The starting design was a 71-residue minibinder with three helices, set against a bacterial SnoaL-like domain-containing protein. Its first helix lay along an alanine-rich helix of the target, while its second and third met the target's loops.

Target sequence: MSVTELPQSPTAGLYQEIQQFYAQQMHLLDDGRVGEWADTFTEDGVFAANAQPVPAVGRAAITEAAAKATEAYAAAGVQRRHWLGMVSVESATPEAVTARCYALVIETPRGGRPEIKASTLCEDRIVRSGGTWRIQDRQITRDDLI

Starting binder: GQYDVIYWYNKTEAVGDNPNGPPRLRRLARRAKRRFRRLARLAYRYRDDPARFERILARMERVADRFEAAA

Predicted starting complex, target first:
């Protein structure tokens, strides 16, 4: 922004749609439903995170990266839950939304105490595709790796 | 390949961060995690340079192999 201005507020309905989308998307990932979770990205979607050694470009790559991570957590005996909050719709057209939120990842070893594993900034471009919302671009910044 | 690196990267972080795990395994995992973190930053920085990216990925594969053999 060339001047300090807050983004225009989205309609109440749009904001509710984005919140519902995020909730359902994170439930899929946390439940290990990786294929269904990856379907929430466009076919050409990008998932980049400073916490991952290999950025994922395209739904197929996103699927396989998430499957490997999920397998690793299962093998390590930990449960992860993504908690997204402070969601802001930064811009919107009928076809595309840019959104910004914070994500906390709570990690609980089997039989152990929950711990905050990560505090992150999530920046998304979300588009209408196939009659639903899908992530076209997701950029994750994990605070402990800056 | 890169997906094996993703598996071990995430597994070593989870194992190393688990306070209730076996001490020797935790120490090995924390050592591997530090090496992975350094290499991951380089991989991310050079993600658009295929030759350098592939060399960094190969180094990460060696970290994974060493951890697997020692554990």

All the structures and binding outcomes here came from computation, and none was measured. Each variant was built on the running best and compared with it.

We began with N18I, which was predicted to bring a large loss of binding. The binder's N18, in the loop after helix 1, had rested against the target's P109. With isoleucine, the binder could no longer be placed reliably, perhaps because this loop needed a small polar residue.

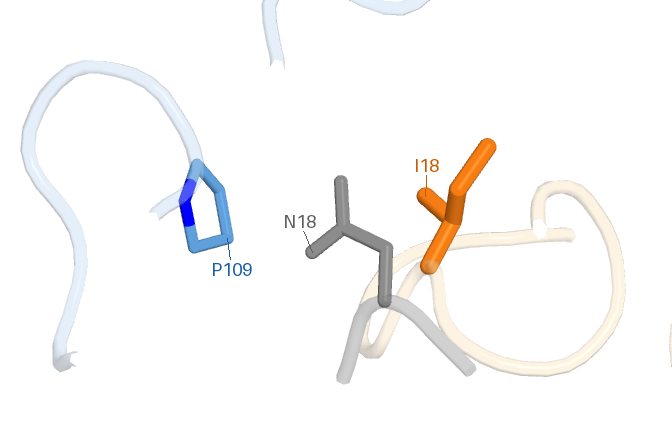
N18I beside the target's P109, with the old side chain in gray, the new one in orange and target residues in blue. The close-ups each come from a single predicted structure, whose polar contacts are dashed; the discussion ignores those that don't recur across predictions.

What Y7Q did, basically, was cut predicted binding sharply. On binder helix 1, Y7 had spread its ring over the target's K68, E71 and A72. Glutamine offered no such flat surface, which may be why the variant had no dependable docking position.

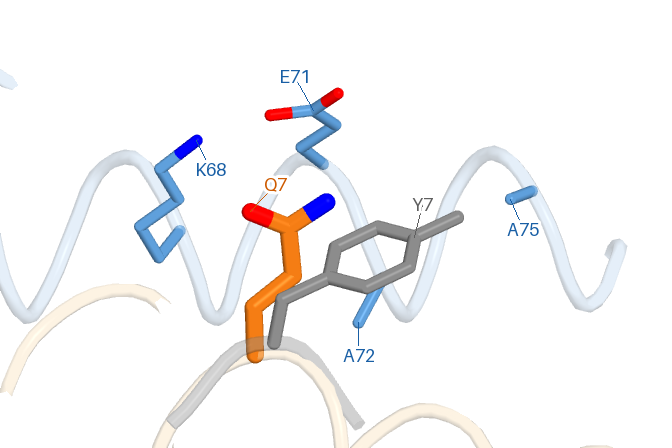
Y7Q, overlaid on the earlier pose, with the target's K68, E71, A72 and A75.

The I6T substitution severely compromised predicted affinity. Next door to Y7, the binder's I6 had nestled against the target's A65 and K68. Threonine kept the branching but was smaller and polar, presumably a poor match for that nonpolar surface, and the binder's placement became uncertain.

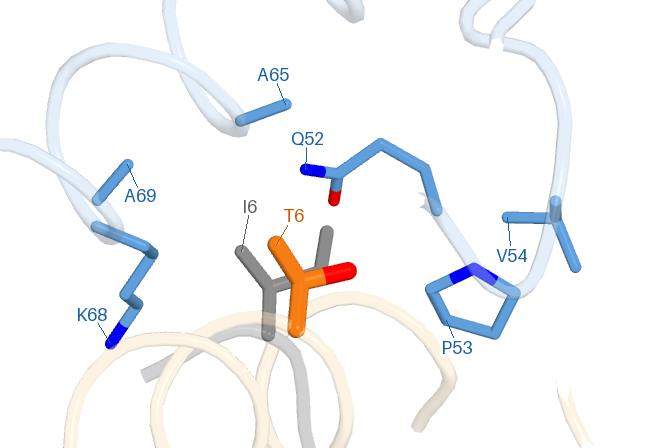
I6T among target residues including A65, K68 and A69.

R37I seemed to diminish modelled affinity. From binder helix 2, R37 had formed a salt bridge with the target's D144 and leaned on L145, despite the nearby positive charge of R142. Isoleucine gave up the bridge and only grazed L145. Elsewhere, the binder's D17 settled against the target's K117, but its Q2 and V5 lost their contacts.

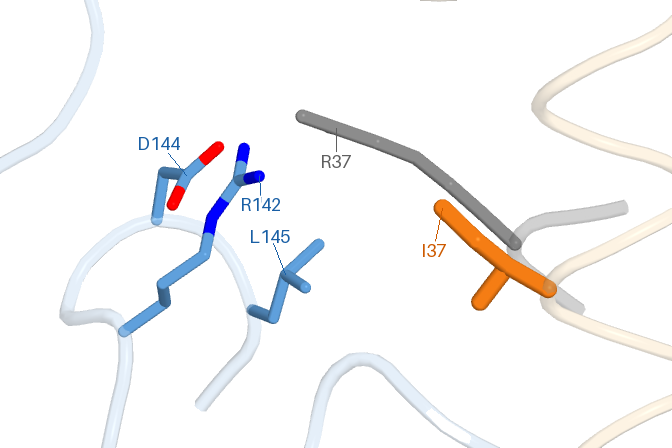
R37I with the target's R142, D144 and L145.

For R37Y, the prediction was a regression from the running best. Tyrosine preserved the contact with the target's L145 but could not form the salt bridge. Taken with isoleucine, this suggested that pairing with the target's D144 was worth the repulsion from R142.

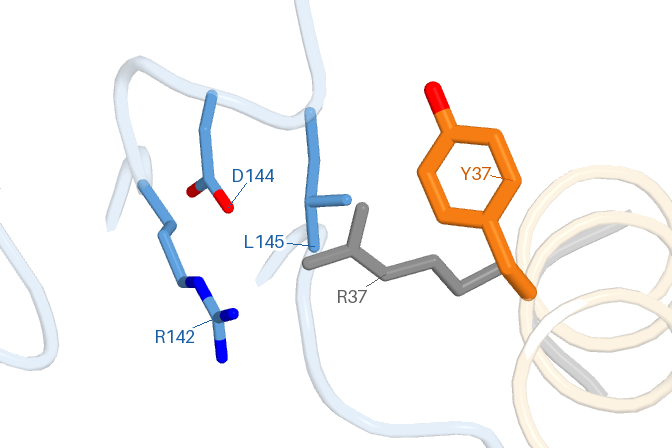
R37Y with the target's R142, D144 and L145.

Had the binder taken on K11M, the predicted result would have been much the same binding. On helix 1, K11 had touched the target's A72 and A75. Methionine kept both and reached A76, and the binder's R41 gained a hydrogen bond to the backbone of the target's L145. The lysine's charge looked dispensable, but the added contacts brought no clear benefit, so K11 stayed.

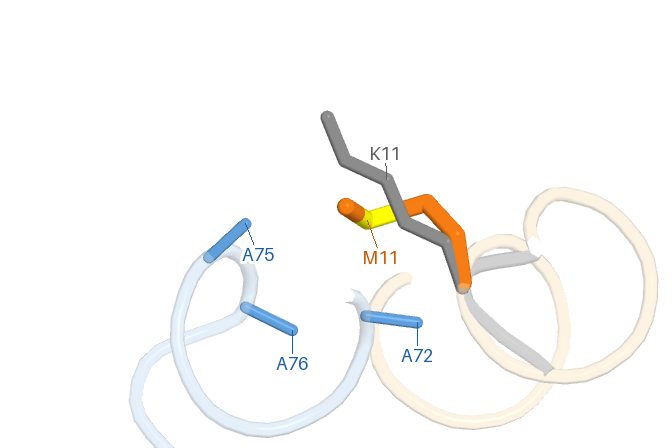
K11M with the target's A72, A75 and A76.

What N18F did was greatly reduce predicted binding. Where asparagine had met the target's P109, phenylalanine left no trustworthy arrangement of the complex. Both hydrophobic replacements had now fared badly, hinting that asparagine's polarity or backbone preferences mattered to the binder's loop.

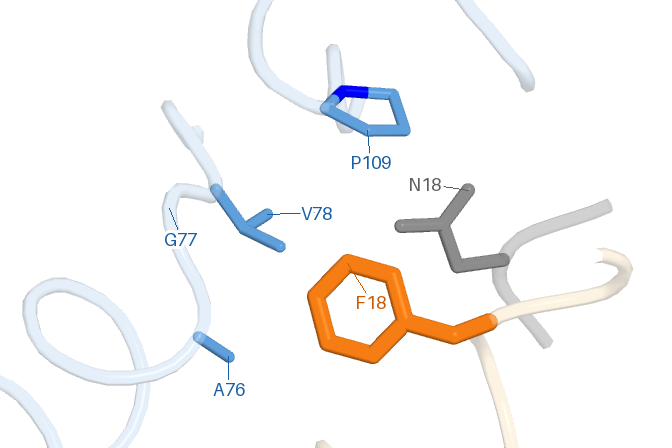
N18F near the target's A76, V78 and P109.

The Y3S substitution largely spared predicted affinity. Near the start of binder helix 1, Y3 had covered the target's E64, A65 and K68. Serine gave up A65, kept K68 and hydrogen-bonded to E64, while the binder's D17 gained contact with the target's K117. The exchange appeared even, and the running best kept Y3.

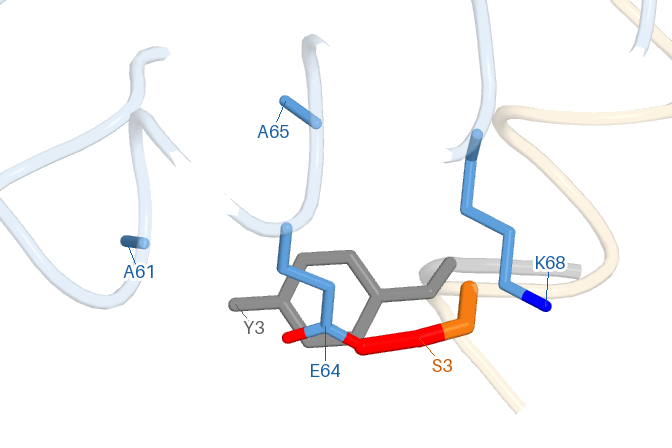
Y3S with the target's A61, E64, A65 and K68.

R47Y seemed to weaken modelled affinity drastically. The binder's R47, in the loop after helix 2, had touched the target's P55, and with tyrosine no reliable complex emerged. That modest contact did not explain so large an effect.

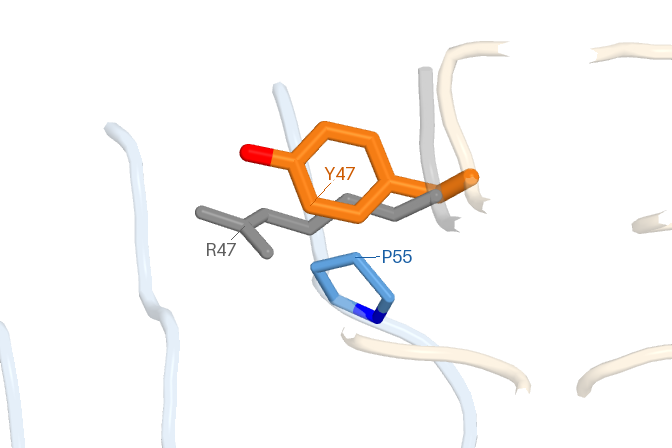
R47Y, overlaid on the earlier pose, with the target's P55.

E13N came out as a steep predicted regression from the running best. From binder helix 1, E13 had lain against the target's K117 and formed a salt bridge with R142. Asparagine was shorter and neutral, so it probably could not satisfy this positive patch, and the binding geometry was left in doubt.

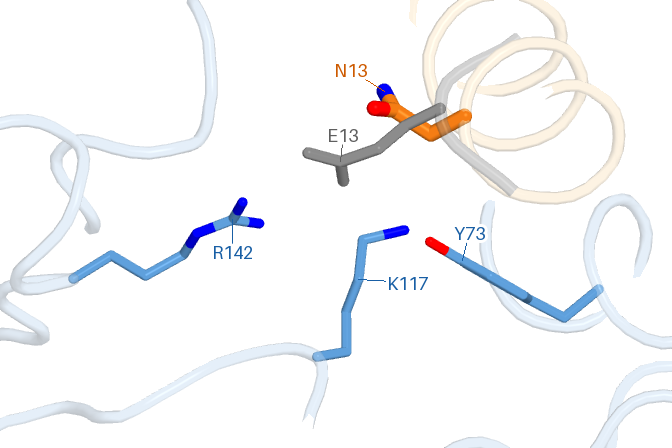
E13N with the target's Y73, K117 and R142.

With A40T, the predicted result was a large improvement in binding. On binder helix 2, A40 had touched the target's P53; threonine kept that contact and reached A51. The binder's I6 also gained the target's A69, and its R41 hydrogen-bonded to the backbone of the target's D144. In exchange, the binder's V5 left the target's P53, and its Y9 lost its hold on A51, hydrogen bond included. The slightly larger side chain may have reseated the interface more snugly, and this variant became the running best.

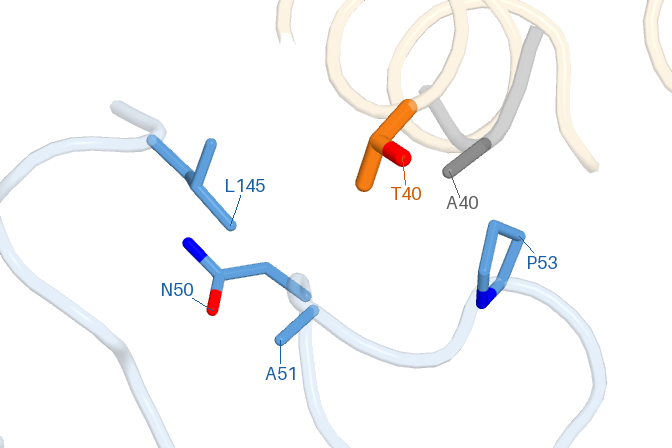
A40T with the target's N50, A51, P53 and L145.

What I6M did, on this new background, was lower predicted binding dramatically. The binder's I6 had by now been fitting against the target's A65, K68 and A69, and methionine left the docking unresolved. Since it was hydrophobic too, this result and the threonine one suggested a need for both isoleucine's compact shape and its nonpolar character.

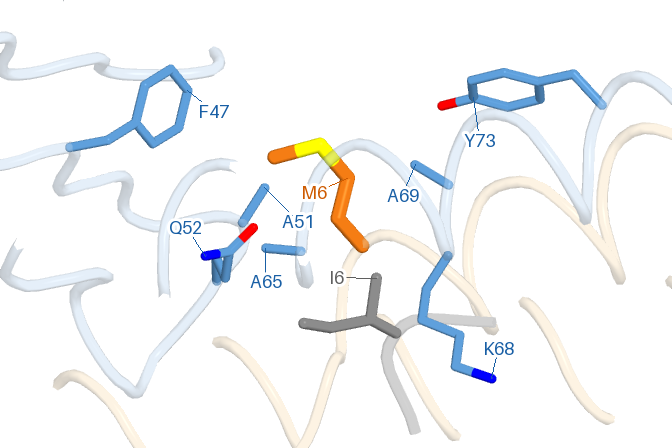
I6M, overlaid on the earlier pose, among target residues including A65, K68 and A69.

The R41H substitution badly compromised predicted affinity. On binder helix 2, R41 had hydrogen-bonded to the backbone of the target's D144 and rested on L145. Histidine bonded to the L145 backbone instead. The binder's M60 gained the target's P53, but its I6 and V15 lost the target's A69 and A76, respectively. The shorter side chain may have shifted the binder enough to loosen helix 1.

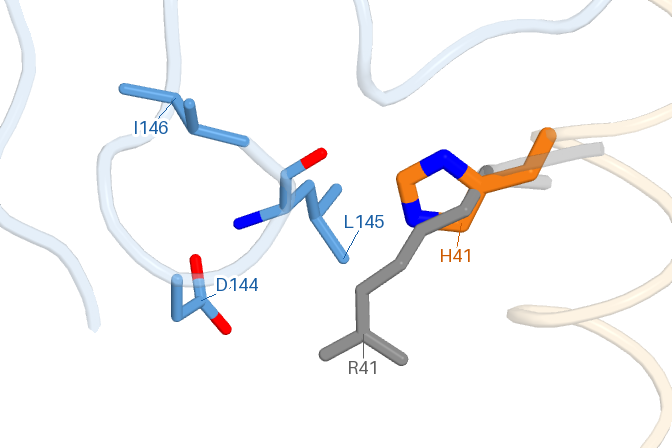
R41H with the target's D144, L145 and I146.

A14W seemed to diminish modelled affinity profoundly. On binder helix 1, A14 had sat against the target's V78. Tryptophan was probably too bulky for the space, and the variant could not be positioned with any certainty.

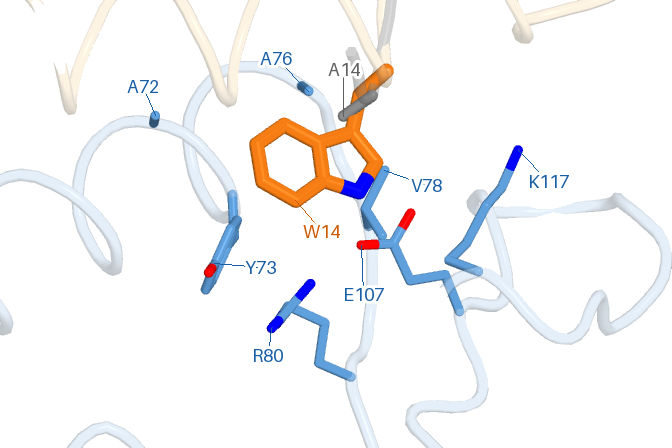
A14W among target residues including Y73, V78 and K117.

For E13L, the prediction was a major regression from the running best. The binder's E13 had bridged to the target's R142 and held K117 through close contact and a backbone hydrogen bond, although the target's acidic D144 was near. Leucine, like asparagine, gave no credible complex, pointing to the negative charge as the likely requirement.

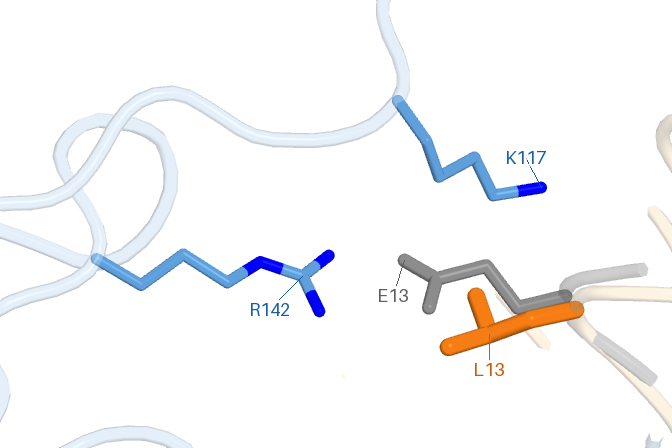
E13L, overlaid on the earlier pose, with the target's K117 and R142.

Had the binder taken on Y7H, the predicted result would have been a heavy loss of binding. Histidine put a smaller ring where tyrosine had covered the target's K68, E71 and A72, and the placement was again unreliable. Along with glutamine, it suggested that this surface needed a broader, less polar side chain.

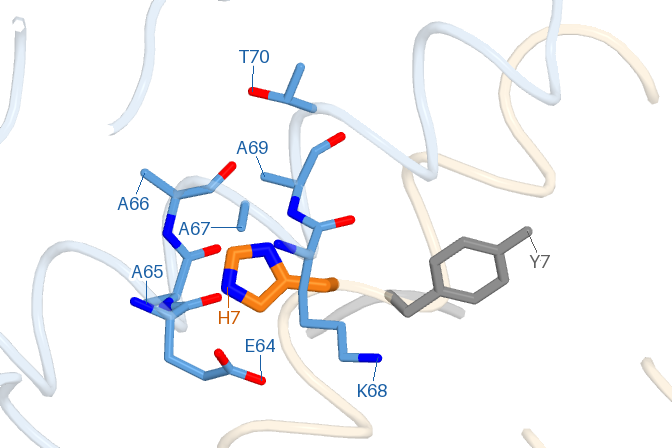
Y7H, overlaid on the earlier pose, near target residues including A65, K68 and A69.

What K11Y did, basically, was boost predicted binding greatly. The binder's contact moved from the target's A72 and A75 to A75 and A76, and its M60 gained the target's P53. Methionine had also reached A76 without benefit, though before A40T, so the gain may have come from laying a rigid ring over these small alanines. This variant became the running best.

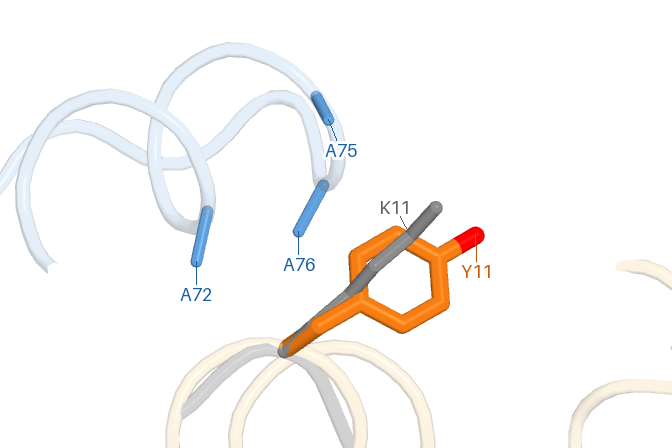
K11Y with the target's A72, A75 and A76.

The Y3E substitution left predicted affinity about where it was. Glutamate kept tyrosine's contact with the target's K68, lost A65 and put a like charge beside E64, while the binder's R37 drew against the target's D144. As with serine, the position seemed forgiving, and Y3 stayed.

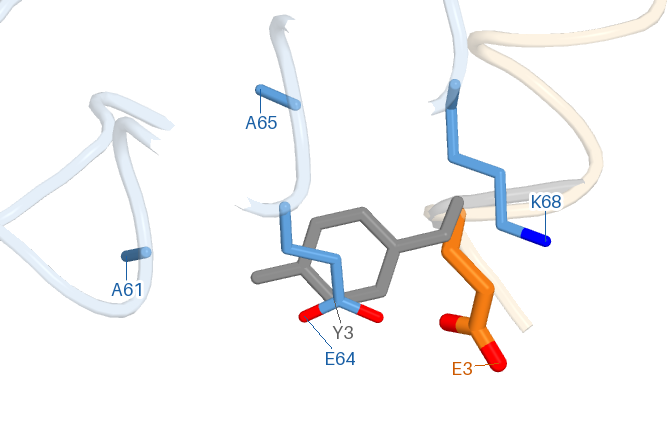
Y3E with the target's A61, E64, A65 and K68.

The best design overall was therefore K11Y+A40T, with a confidently modelled interface and far better predicted binding than the start. In its final model, the binder's T40 touched the target's A51, while its A43, F53, L57 and M60 gathered around the target's P53.

Final binder: GQYDVIYWYNYTEAVGDNPNGPPRLRRLARRAKRRFRRLTRLAYRYRDDPARFERILARMERVADRFEAAA

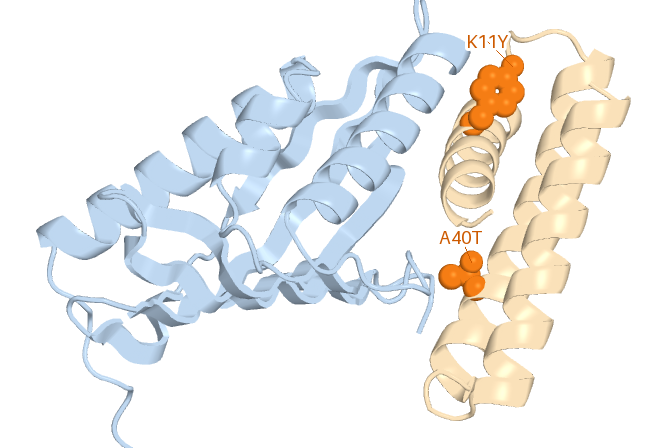
The final complex, with the target in pale blue, the binder in pale orange and the changed side chains, Y11 and T40, as orange spheres.

So what did this target want? Along its alanine-rich helix, the predictions favored close-fitting nonpolar surface: isoleucine at binder position 6 and tyrosines at 7 and 11. They favored a small residue at 14 against the target's V78, and threonine over alanine at 40 beside the target's A51 loop. At the charged patch, they favored glutamate at 13 for the target's K117 and R142, and arginines at 37 and 41 for the side chain and backbone of its D144. Binder position 3 tolerated varied chemistry. The things to avoid, by these predictions, were removing those charges, shrinking the ring at 7, reshaping 6, crowding 14, and putting large hydrophobic residues in place of the binder's loop residues N18 and R47.